# Substitutions in an antibody Fv facing a Vibrio AlpA family protein

The surface covered by this binder combines a patch of phenylalanines, an acidic loop, and the end of a helix near the C terminus. It belongs to an AlpA family phage regulatory protein from Vibrio. All structures and effects described here come from computational prediction, and none has been confirmed by experiment.

Target sequence: MTDKNSKNTSLKHLPRTNPLLIRRKEIIELFGRSGSFVDSFIKKQEDFPKQVSYGCYSRKEVEEWLKNKGFL

Starting Fv: VH: QVQLQQSGAEVKKPGESLKISCEASGYNSKVSEFGWVRQMPGKGLEWMGIISLVLDLSRYSPPFQGQVTITADRSITTAYLEWSSLKASDTAMYYCARGRFDRGGVILDPWGQGTLVTVSS VL: DIQMTQSPDSLAVSLGERATINCESSQTLLSSRVGKSVLAWYQQKPGQPPKLLISWASTRASGVPDRFSGSGSGTSFTLTISSLQAEDVAVYYCQQFLKTPYTFGQGTRLEIK

Predicted complex (target, then binder):
Amino acid sequence: MTDKNSKNTSLKHLPRTNPLLIRRKEIIELFGRSGSFVDSFIKKQEDFPKQVSYGCYSRKEVEEWLKNKGFL
Amino acid sequence: QVQLQQSGAEVKKPGESLKISCEASGYNSKVSEFGWVRQMPGKGLEWMGIISLVLDLSRYSPPFQGQVTITADRSITTAYLEWSSLKASDTAMYYCARGRFDRGGVILDPWGQGTLVTVSS
Amino acid sequence: DIQMTQSPDSLAVSLGERATINCESSQTLLSSRVGKSVLAWYQQKPGQPPKLLISWASTRASGVPDRFSGSGSGTSFTLTISSLQAEDVAVYYCQQFLKTPYTFGQGTRLEIK
Repeated sequence: MTDKNSKNTSLKHLPRTNPLLIRRKEIIELFGRSGSFVDSFIKKQEDFPKQVSYGCYSRKEVEEWLKNKGFL
Repeated sequence: QVQLQQSGAEVKKPGESLKISCEASGYNSKVSEFGWVRQMPGKGLEWMGIISLVLDLSRYSPPFQGQVTITADRSITTAYLEWSSLKASDTAMYYCARGRFDRGGVILDPWGQGTLVTVSS
Repeated sequence: DIQMTQSPDSLAVSLGERATINCESSQTLLSSRVGKSVLAWYQQKPGQPPKLLISWASTRASGVPDRFSGSGSGTSFTLTISSLQAEDVAVYYCQQFLKTPYTFGQGTRLEIK
């Protein structure tokens, strides 16, 4: 904690439930914030992966996006 | 328009701590990210890292990871750059800049006036 | 990490003439989701902080004169000043903002011949 500039300098590590897909609920849990906060944040990210179906995303693309932004 | 005001020049000795600041002001603009850039005397620009005020999350270029600490105070829209123990090689100009989202990219605009840090024995 | 290499390191150009500065990235900067290259150009005049000139390889920032233009895609990019003015004496930097760390080129010094 004290060896980092902020308390949440990296996203939480959660077990994957599906190796190909990630749901909105899992993304919210990764950020550790409210659903409305995460929804608003993602909406502002023009380059965030598009949903493959309602509330569902490519796990590979989301993880790649997080790595590119330095969140992983 | 957003304006960034950095704290004044510093003259320090090796081993001393230092925390410099960058305050955003201005009407009709929100600052969600601050970047820090080092420019050593006579050298080019080096991206040090960036902090998201929205996520409260800092990211560093590898040479700076563990060497400096980037923090912010969202209530006063101010970012900080901190050394726990300065070295002579930390002598440089330090710029802050607003990270501006542009279609998912983080562009540095505008920039602060810079803070000159001189570390000498 | 993505390496950014500029050329030339310095150049001198007569007033009113065209100046061309090149920037090459070690990896493609094309964002497939946005369809554009994630590259910016900055100008740093003597004794001043850097200033944004171009974003997304070719989009001029507000207040930047028309004589500044950016072109290129993928890994090769060019900043062009079509008719050099005295106030254009500066060091110019490219920067990628596709992947952290958001690296800069080493800079190109532009002088009046």

Numbering is sequential along each chain, without an antibody scheme. Binder residues are labelled heavy or light. Each design is built on the running best and compared with it, and its substitutions carry forward only if it takes that place.

## The aromatic patch and the light-chain contacts

The first design is heavy L55R/R103Q. Heavy L55, in CDR-H2, nestles among target F31, F37, F41 and F71, while heavy R103, in CDR-H3, lies against target E46. The design is predicted to underperform the starting Fv. It cannot be placed reliably on the target. Burying a charge among phenylalanines is a likely cost, although the glutamine may contribute.

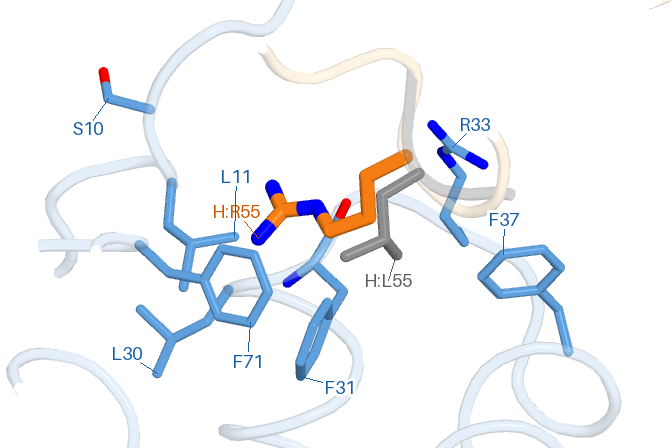
Heavy L55R, laid onto the earlier pose near target F31, F37 and F71, with the old side chain gray, the new one orange and target residues blue. Throughout, dashed lines are the polar contacts of just the one model drawn; some don't hold up in repeat predictions, and the text doesn't count them.

Heavy F101Y is paired with light T100I. Heavy F101 rests on target Q45; light T100, in CDR-L3, forms a backbone-to-backbone hydrogen bond with target N68 and contacts K69 and G70. The pair seems to help predicted binding and becomes the running best. The tyrosine only grazes target F41 and Q45, and the isoleucine keeps the threonine's contacts, so the contacts do not explain the gain.

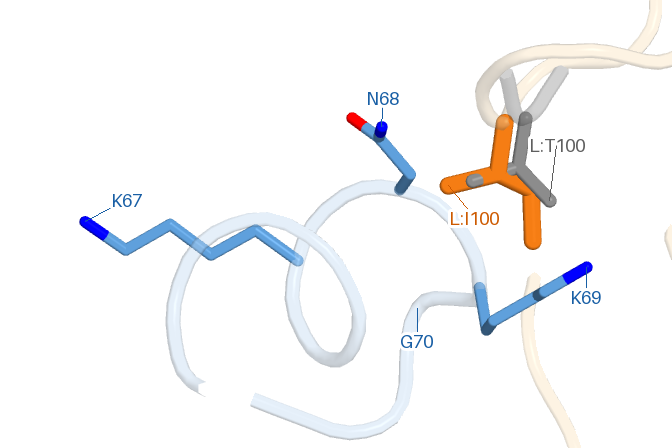
Light T100I beside target K67, N68, K69 and G70.

Next comes heavy L57F with light R33K. Heavy L57 touches target F71. Light R33, in CDR-L1, lies along target D47 and P49, hydrogen bonds to the D47 backbone and forms a salt bridge with E61. The substitutions reduce modelled binding. The phenylalanine still meets target F71, but the lysine merely contacts D47 and F48, and light V34 loses D47. Lysine may lack the reach and hydrogen-bonding capacity needed here, though its effect is not isolated.

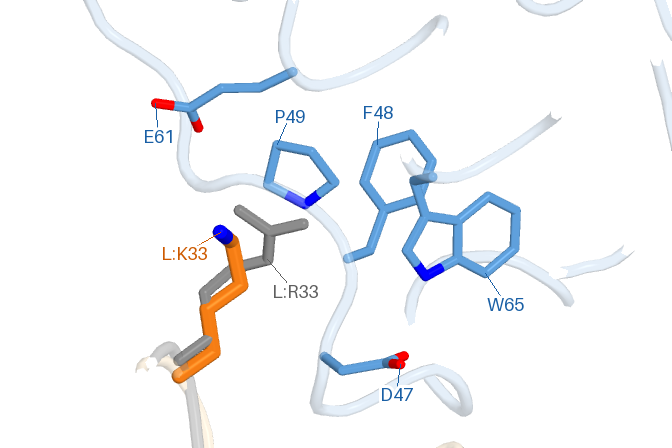
Light R33K with target D47, F48, P49, E61 and W65.

Light I100T restores threonine at the residue that bonds to the target N68 backbone and touches K69 and G70. The computed change in binding is a decrease. Threonine retains those contacts and adds a hydrogen bond to the target G70 backbone, while heavy Y101 settles against F41. Isoleucine is thus preferred in this background, for reasons the contacts leave unclear; an added hydrogen bond need not be a net gain.

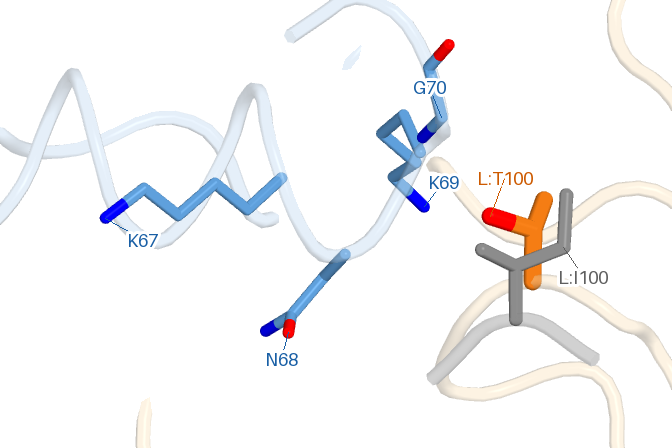
Light I100T beside target K67, N68, K69 and G70.

## CDR-H2 and the phenylalanines

Heavy L55V/S58Y alters two residues of CDR-H2. Heavy L55 contacts target F31, F37, F41 and F71 and makes a backbone hydrogen bond to target R33, whereas heavy S58 has no consistent partner. The combination is predicted to be detrimental to binding. No dependable pose emerges. The shorter valine might underfill the patch, but this design cannot separate it from the tyrosine.

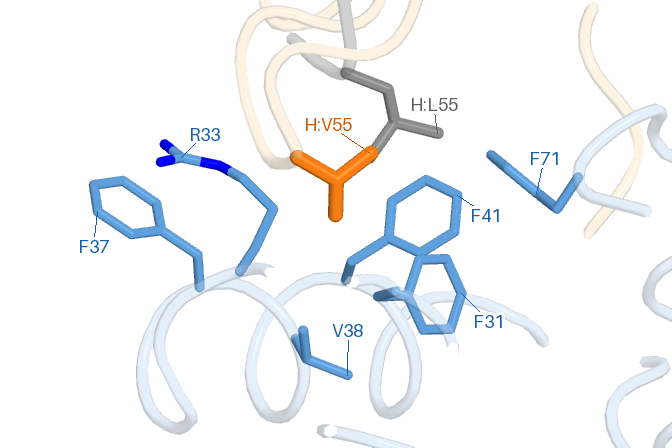
Heavy L55V among target F31, R33, F37, V38, F41 and F71.

Heavy S58Y is then made alone, again replacing a serine without lasting target contact. This design falls far below the running best in predicted binding. Its placement is also uncertain. A bulky ring may disturb the loop between heavy L57 and R59, both of which touch the target. Since the tyrosine is damaging by itself, the preceding result cannot be blamed on valine.

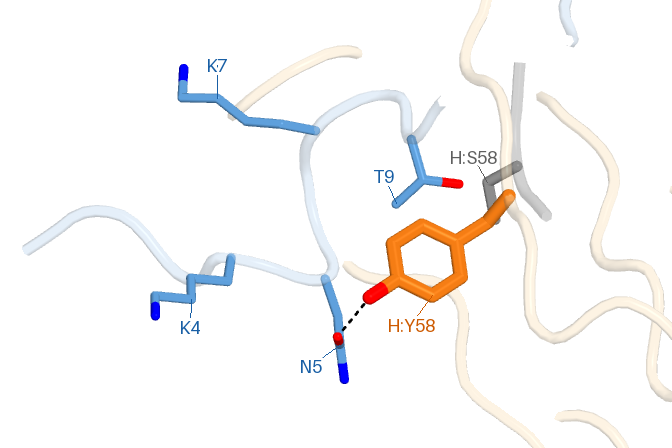
Heavy S58Y with target K4, N5, K7 and T9.

Heavy L57K/R59P replaces both flanking residues. Heavy L57 lies on target F71, and heavy R59 contacts G70 and F71 while hydrogen bonding to the K69 backbone. The pair appears to hurt computed binding. Lysine only brushes target G70 and F71, and proline touches G70 without the hydrogen bond. Heavy L55 loses target F41 and its bond to target R33, which now has the like-charged heavy R74 nearby. New contacts from heavy Y101 to target F41 and light V34 to target E46 apparently do not offset a loosened CDR-H2.

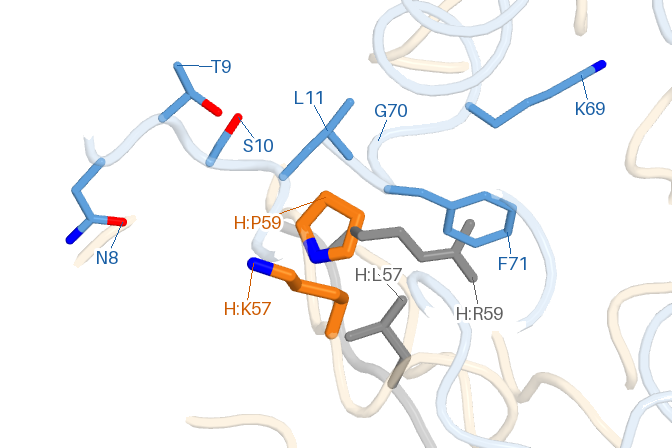
Heavy R59P and L57K near target T9, K69, G70 and F71.

In heavy S52T/R103H, the original serine has no persistent target contact and the arginine rests against target E46. The substitutions boost predicted binding, and both enter the running best. Threonine reaches target F41, while histidine only skims E46. Heavy L57 also gains target F31, and heavy Y101 gains K44. The extra methyl group of threonine plausibly fills space beside the phenylalanine, but the credit cannot be divided between the two changes.

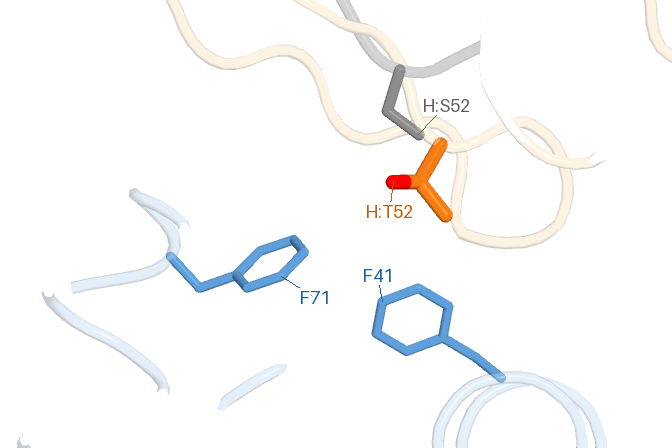
Heavy S52T with target F41 and F71.

Heavy T52W enlarges the side chain that now touches target F41. The result is a large decrease in modelled binding. The Fv no longer has a well-defined position on the target. Position 52 probably offers room for a small branched residue but not for an indole ring.

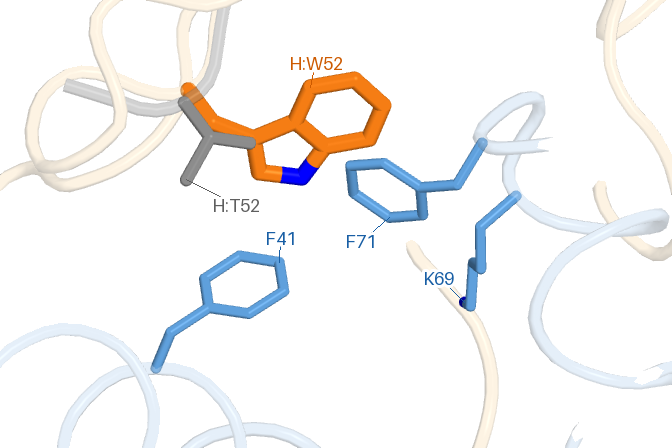
Heavy T52W near target F41, K69 and F71.

## CDR-H3 and the surrounding loops

Heavy R100L/H103R is combined with light I100T. Heavy R100 makes no stable target contact, heavy H103 grazes target E46, and light I100 bonds to the N68 backbone while touching N68, K69 and G70. Together they are predicted to be beneficial, and this design becomes the running best. Heavy L100 also stays off the target, heavy R103 regains E46, and light T100 adds hydrogen bonds to the N68 and G70 backbone; heavy L55 loses some contact with target R33. Because light I100T was unfavorable alone, the gain may come from the heavy-chain changes or from a different background.

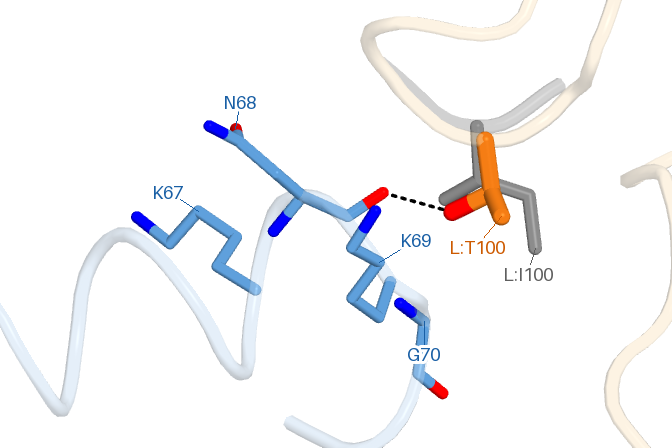
Light I100T in the triple substitution, beside target K67, N68, K69 and G70.

Light K36G removes a CDR-L1 side chain that has no regular contact with the target. The design is predicted to outperform the running best and replaces it. Glycine makes no lasting contact either, and heavy R103 leaves target E46. The contacts do not account for the improvement, which might reflect greater loop freedom or the removal of a charge.

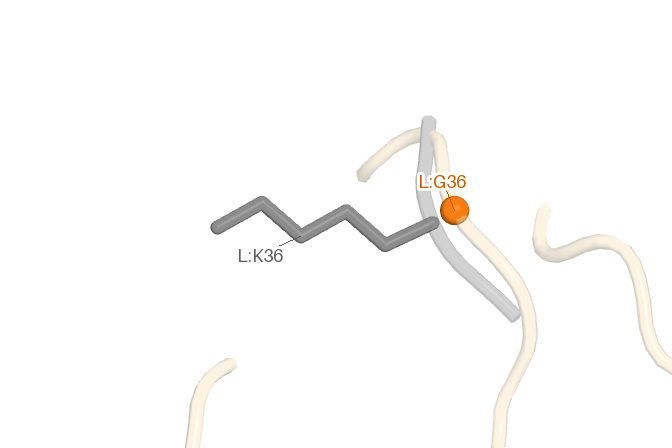
Light K36G, with no target residue close enough to be drawn.

Heavy R59K/G105S follows. Heavy R59 hydrogen bonds to the target K69 backbone and lies over G70 and F71, while heavy G105 lightly touches K69. The pair seems to hurt predicted binding severely. The complex cannot be modelled with certainty. Lysine preserves the charge but lacks arginine's flat, hydrogen-bonding guanidinium group, and serine may crowd CDR-H3; either could be responsible.

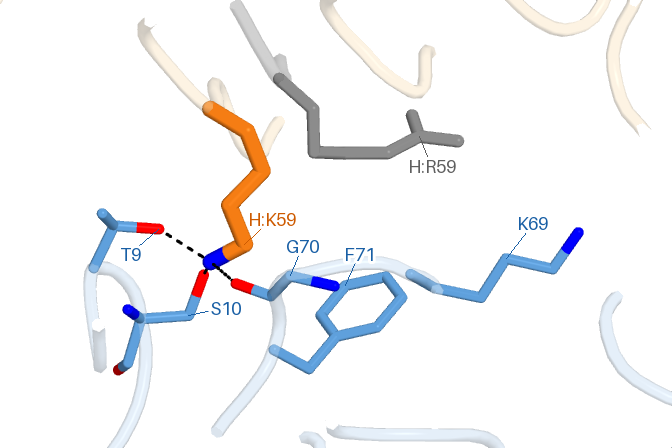
Heavy R59K near target T9, S10, K69, G70 and F71.

## The acidic edge and the C-terminal turn

Heavy L57E is made with light R33I. Heavy L57 now contacts target F31, R33 and F71, and light R33 touches target P49 and forms a salt bridge with E64. The substitutions sharply reduce computed binding. No trustworthy arrangement is found. Each is a plausible mismatch, since one puts a carboxylate against aromatic rings and the other takes away a glutamate's positive partner.

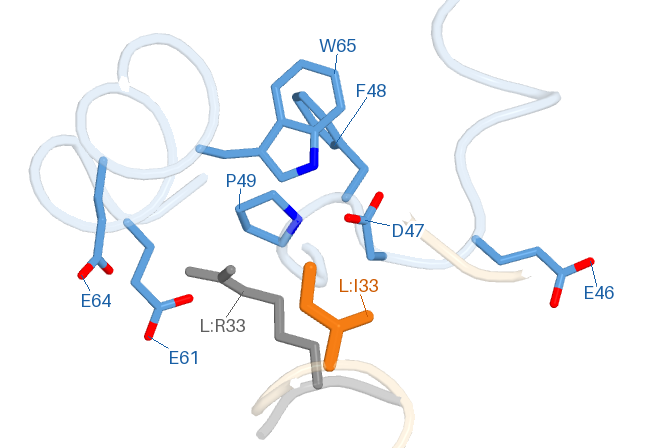
Light R33I, laid onto the earlier pose near target D47, P49, E61 and E64.

Light K99Q/Y102K changes CDR-L3, where light K99 rests on target N68 and light Y102 brushes N68 and K69. Predicted binding shows a large decrease. Glutamine keeps target N68, the new lysine hydrogen bonds to its backbone, and heavy V54 gains target F41. However, light T100 loses target K69 and its bond to G70, and heavy L57 loses F31. The tyrosine may support the loop's position despite its slight contact, although it is not changed alone.

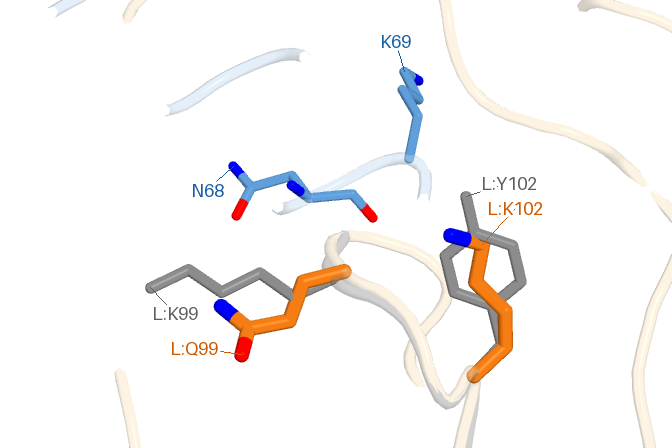
Light Y102K and K99Q beside target N68 and K69, with the old binder laid onto the new pose.

Light R33D/Y102R replaces the arginine that touches target P49 and pairs with E64, along with the tyrosine that skims N68 and K69. This is predicted to be strongly detrimental to binding. The Fv adopts a different pose, with the aspartate forming a salt bridge to target K69 and the new arginine bonding to the G70 backbone. Repulsion from the acidic edge could drive the shift, but loss of the tyrosine may also matter.

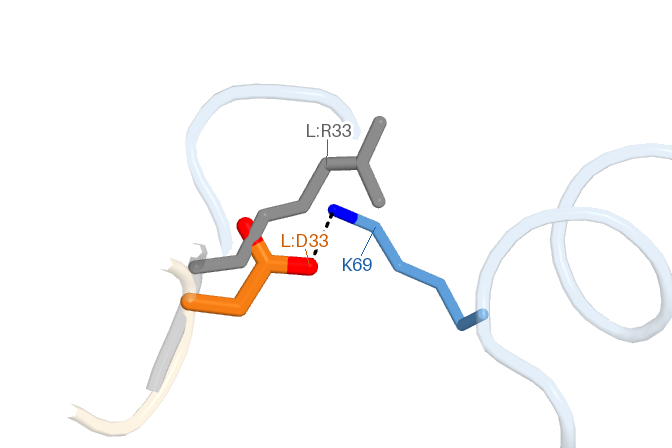
Light R33D beside target K69, with the old binder laid onto the new pose.

Heavy Y101N is paired with light V34A. The tyrosine lies against target K44 and Q45, and the valine against D47. The design is expected to bind less well than the running best. Asparagine hydrogen bonds to target Q45 but gives up K44, and alanine hardly reaches D47. The lost contact surface probably outweighs the new bond.

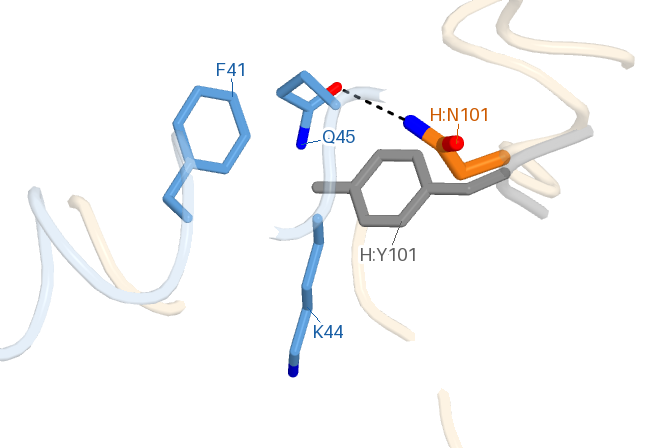
Heavy Y101N with target F41, K44 and Q45.

## The interface as a whole

The best design overall is the one obtained with light K36G. It differs from the start by heavy S52T/R100L/F101Y and light K36G. Its modelled interface is confident, and its predicted binding is far better than that of the starting Fv.

Final Fv: VH: QVQLQQSGAEVKKPGESLKISCEASGYNSKVSEFGWVRQMPGKGLEWMGIITLVLDLSRYSPPFQGQVTITADRSITTAYLEWSSLKASDTAMYYCARGLYDRGGVILDPWGQGTLVTVSS VL: DIQMTQSPDSLAVSLGERATINCESSQTLLSSRVGGSVLAWYQQKPGQPPKLLISWASTRASGVPDRFSGSGSGTSFTLTISSLQAEDVAVYYCQQFLKTPYTFGQGTRLEIK

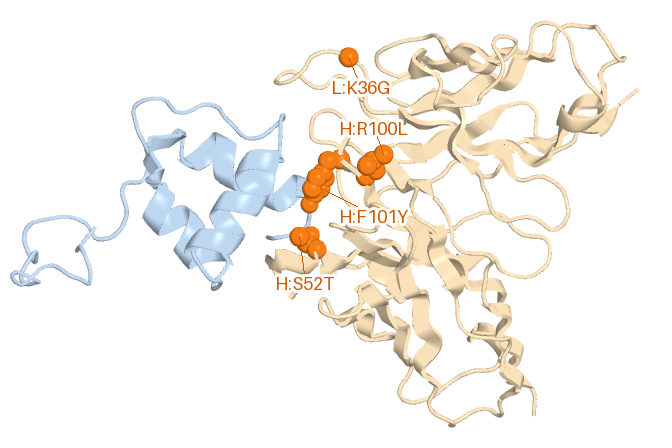
The final complex, with the target pale blue, the binder pale orange and the side chains that differ from the start as orange spheres.

The predictions favor moderately sized nonpolar groups against target F31, F37, V38, F41 and F71, supplied by heavy V54, L55 and L57, with the small heavy T52 beside F41. The CDR-H2 backbone also hydrogen bonds to target R33. Near the C terminus, they favor hydrogen bonds to the backbone of target N68, K69 and G70, made by heavy R59, heavy G104 and light T100. Light position 100 carries either threonine or isoleucine in improved designs, and both keep the main-chain bond to N68.

Along the acidic edge, the favored residues are arginine at light 33, paired with target E61 or E64, and valine at light 34 against D47. Heavy Y101 supplies a ring against target K44 and Q45. Away from direct contact, glycine is preferred to lysine at light 36.

The clearest features to avoid are large aromatics at heavy 52 and 58. Designs that put charges into the phenylalanine patch, replace heavy R59 or light R33 even with lysine, or exchange light Y102 for a basic residue are also disfavored, though each of these predictions comes from paired substitutions.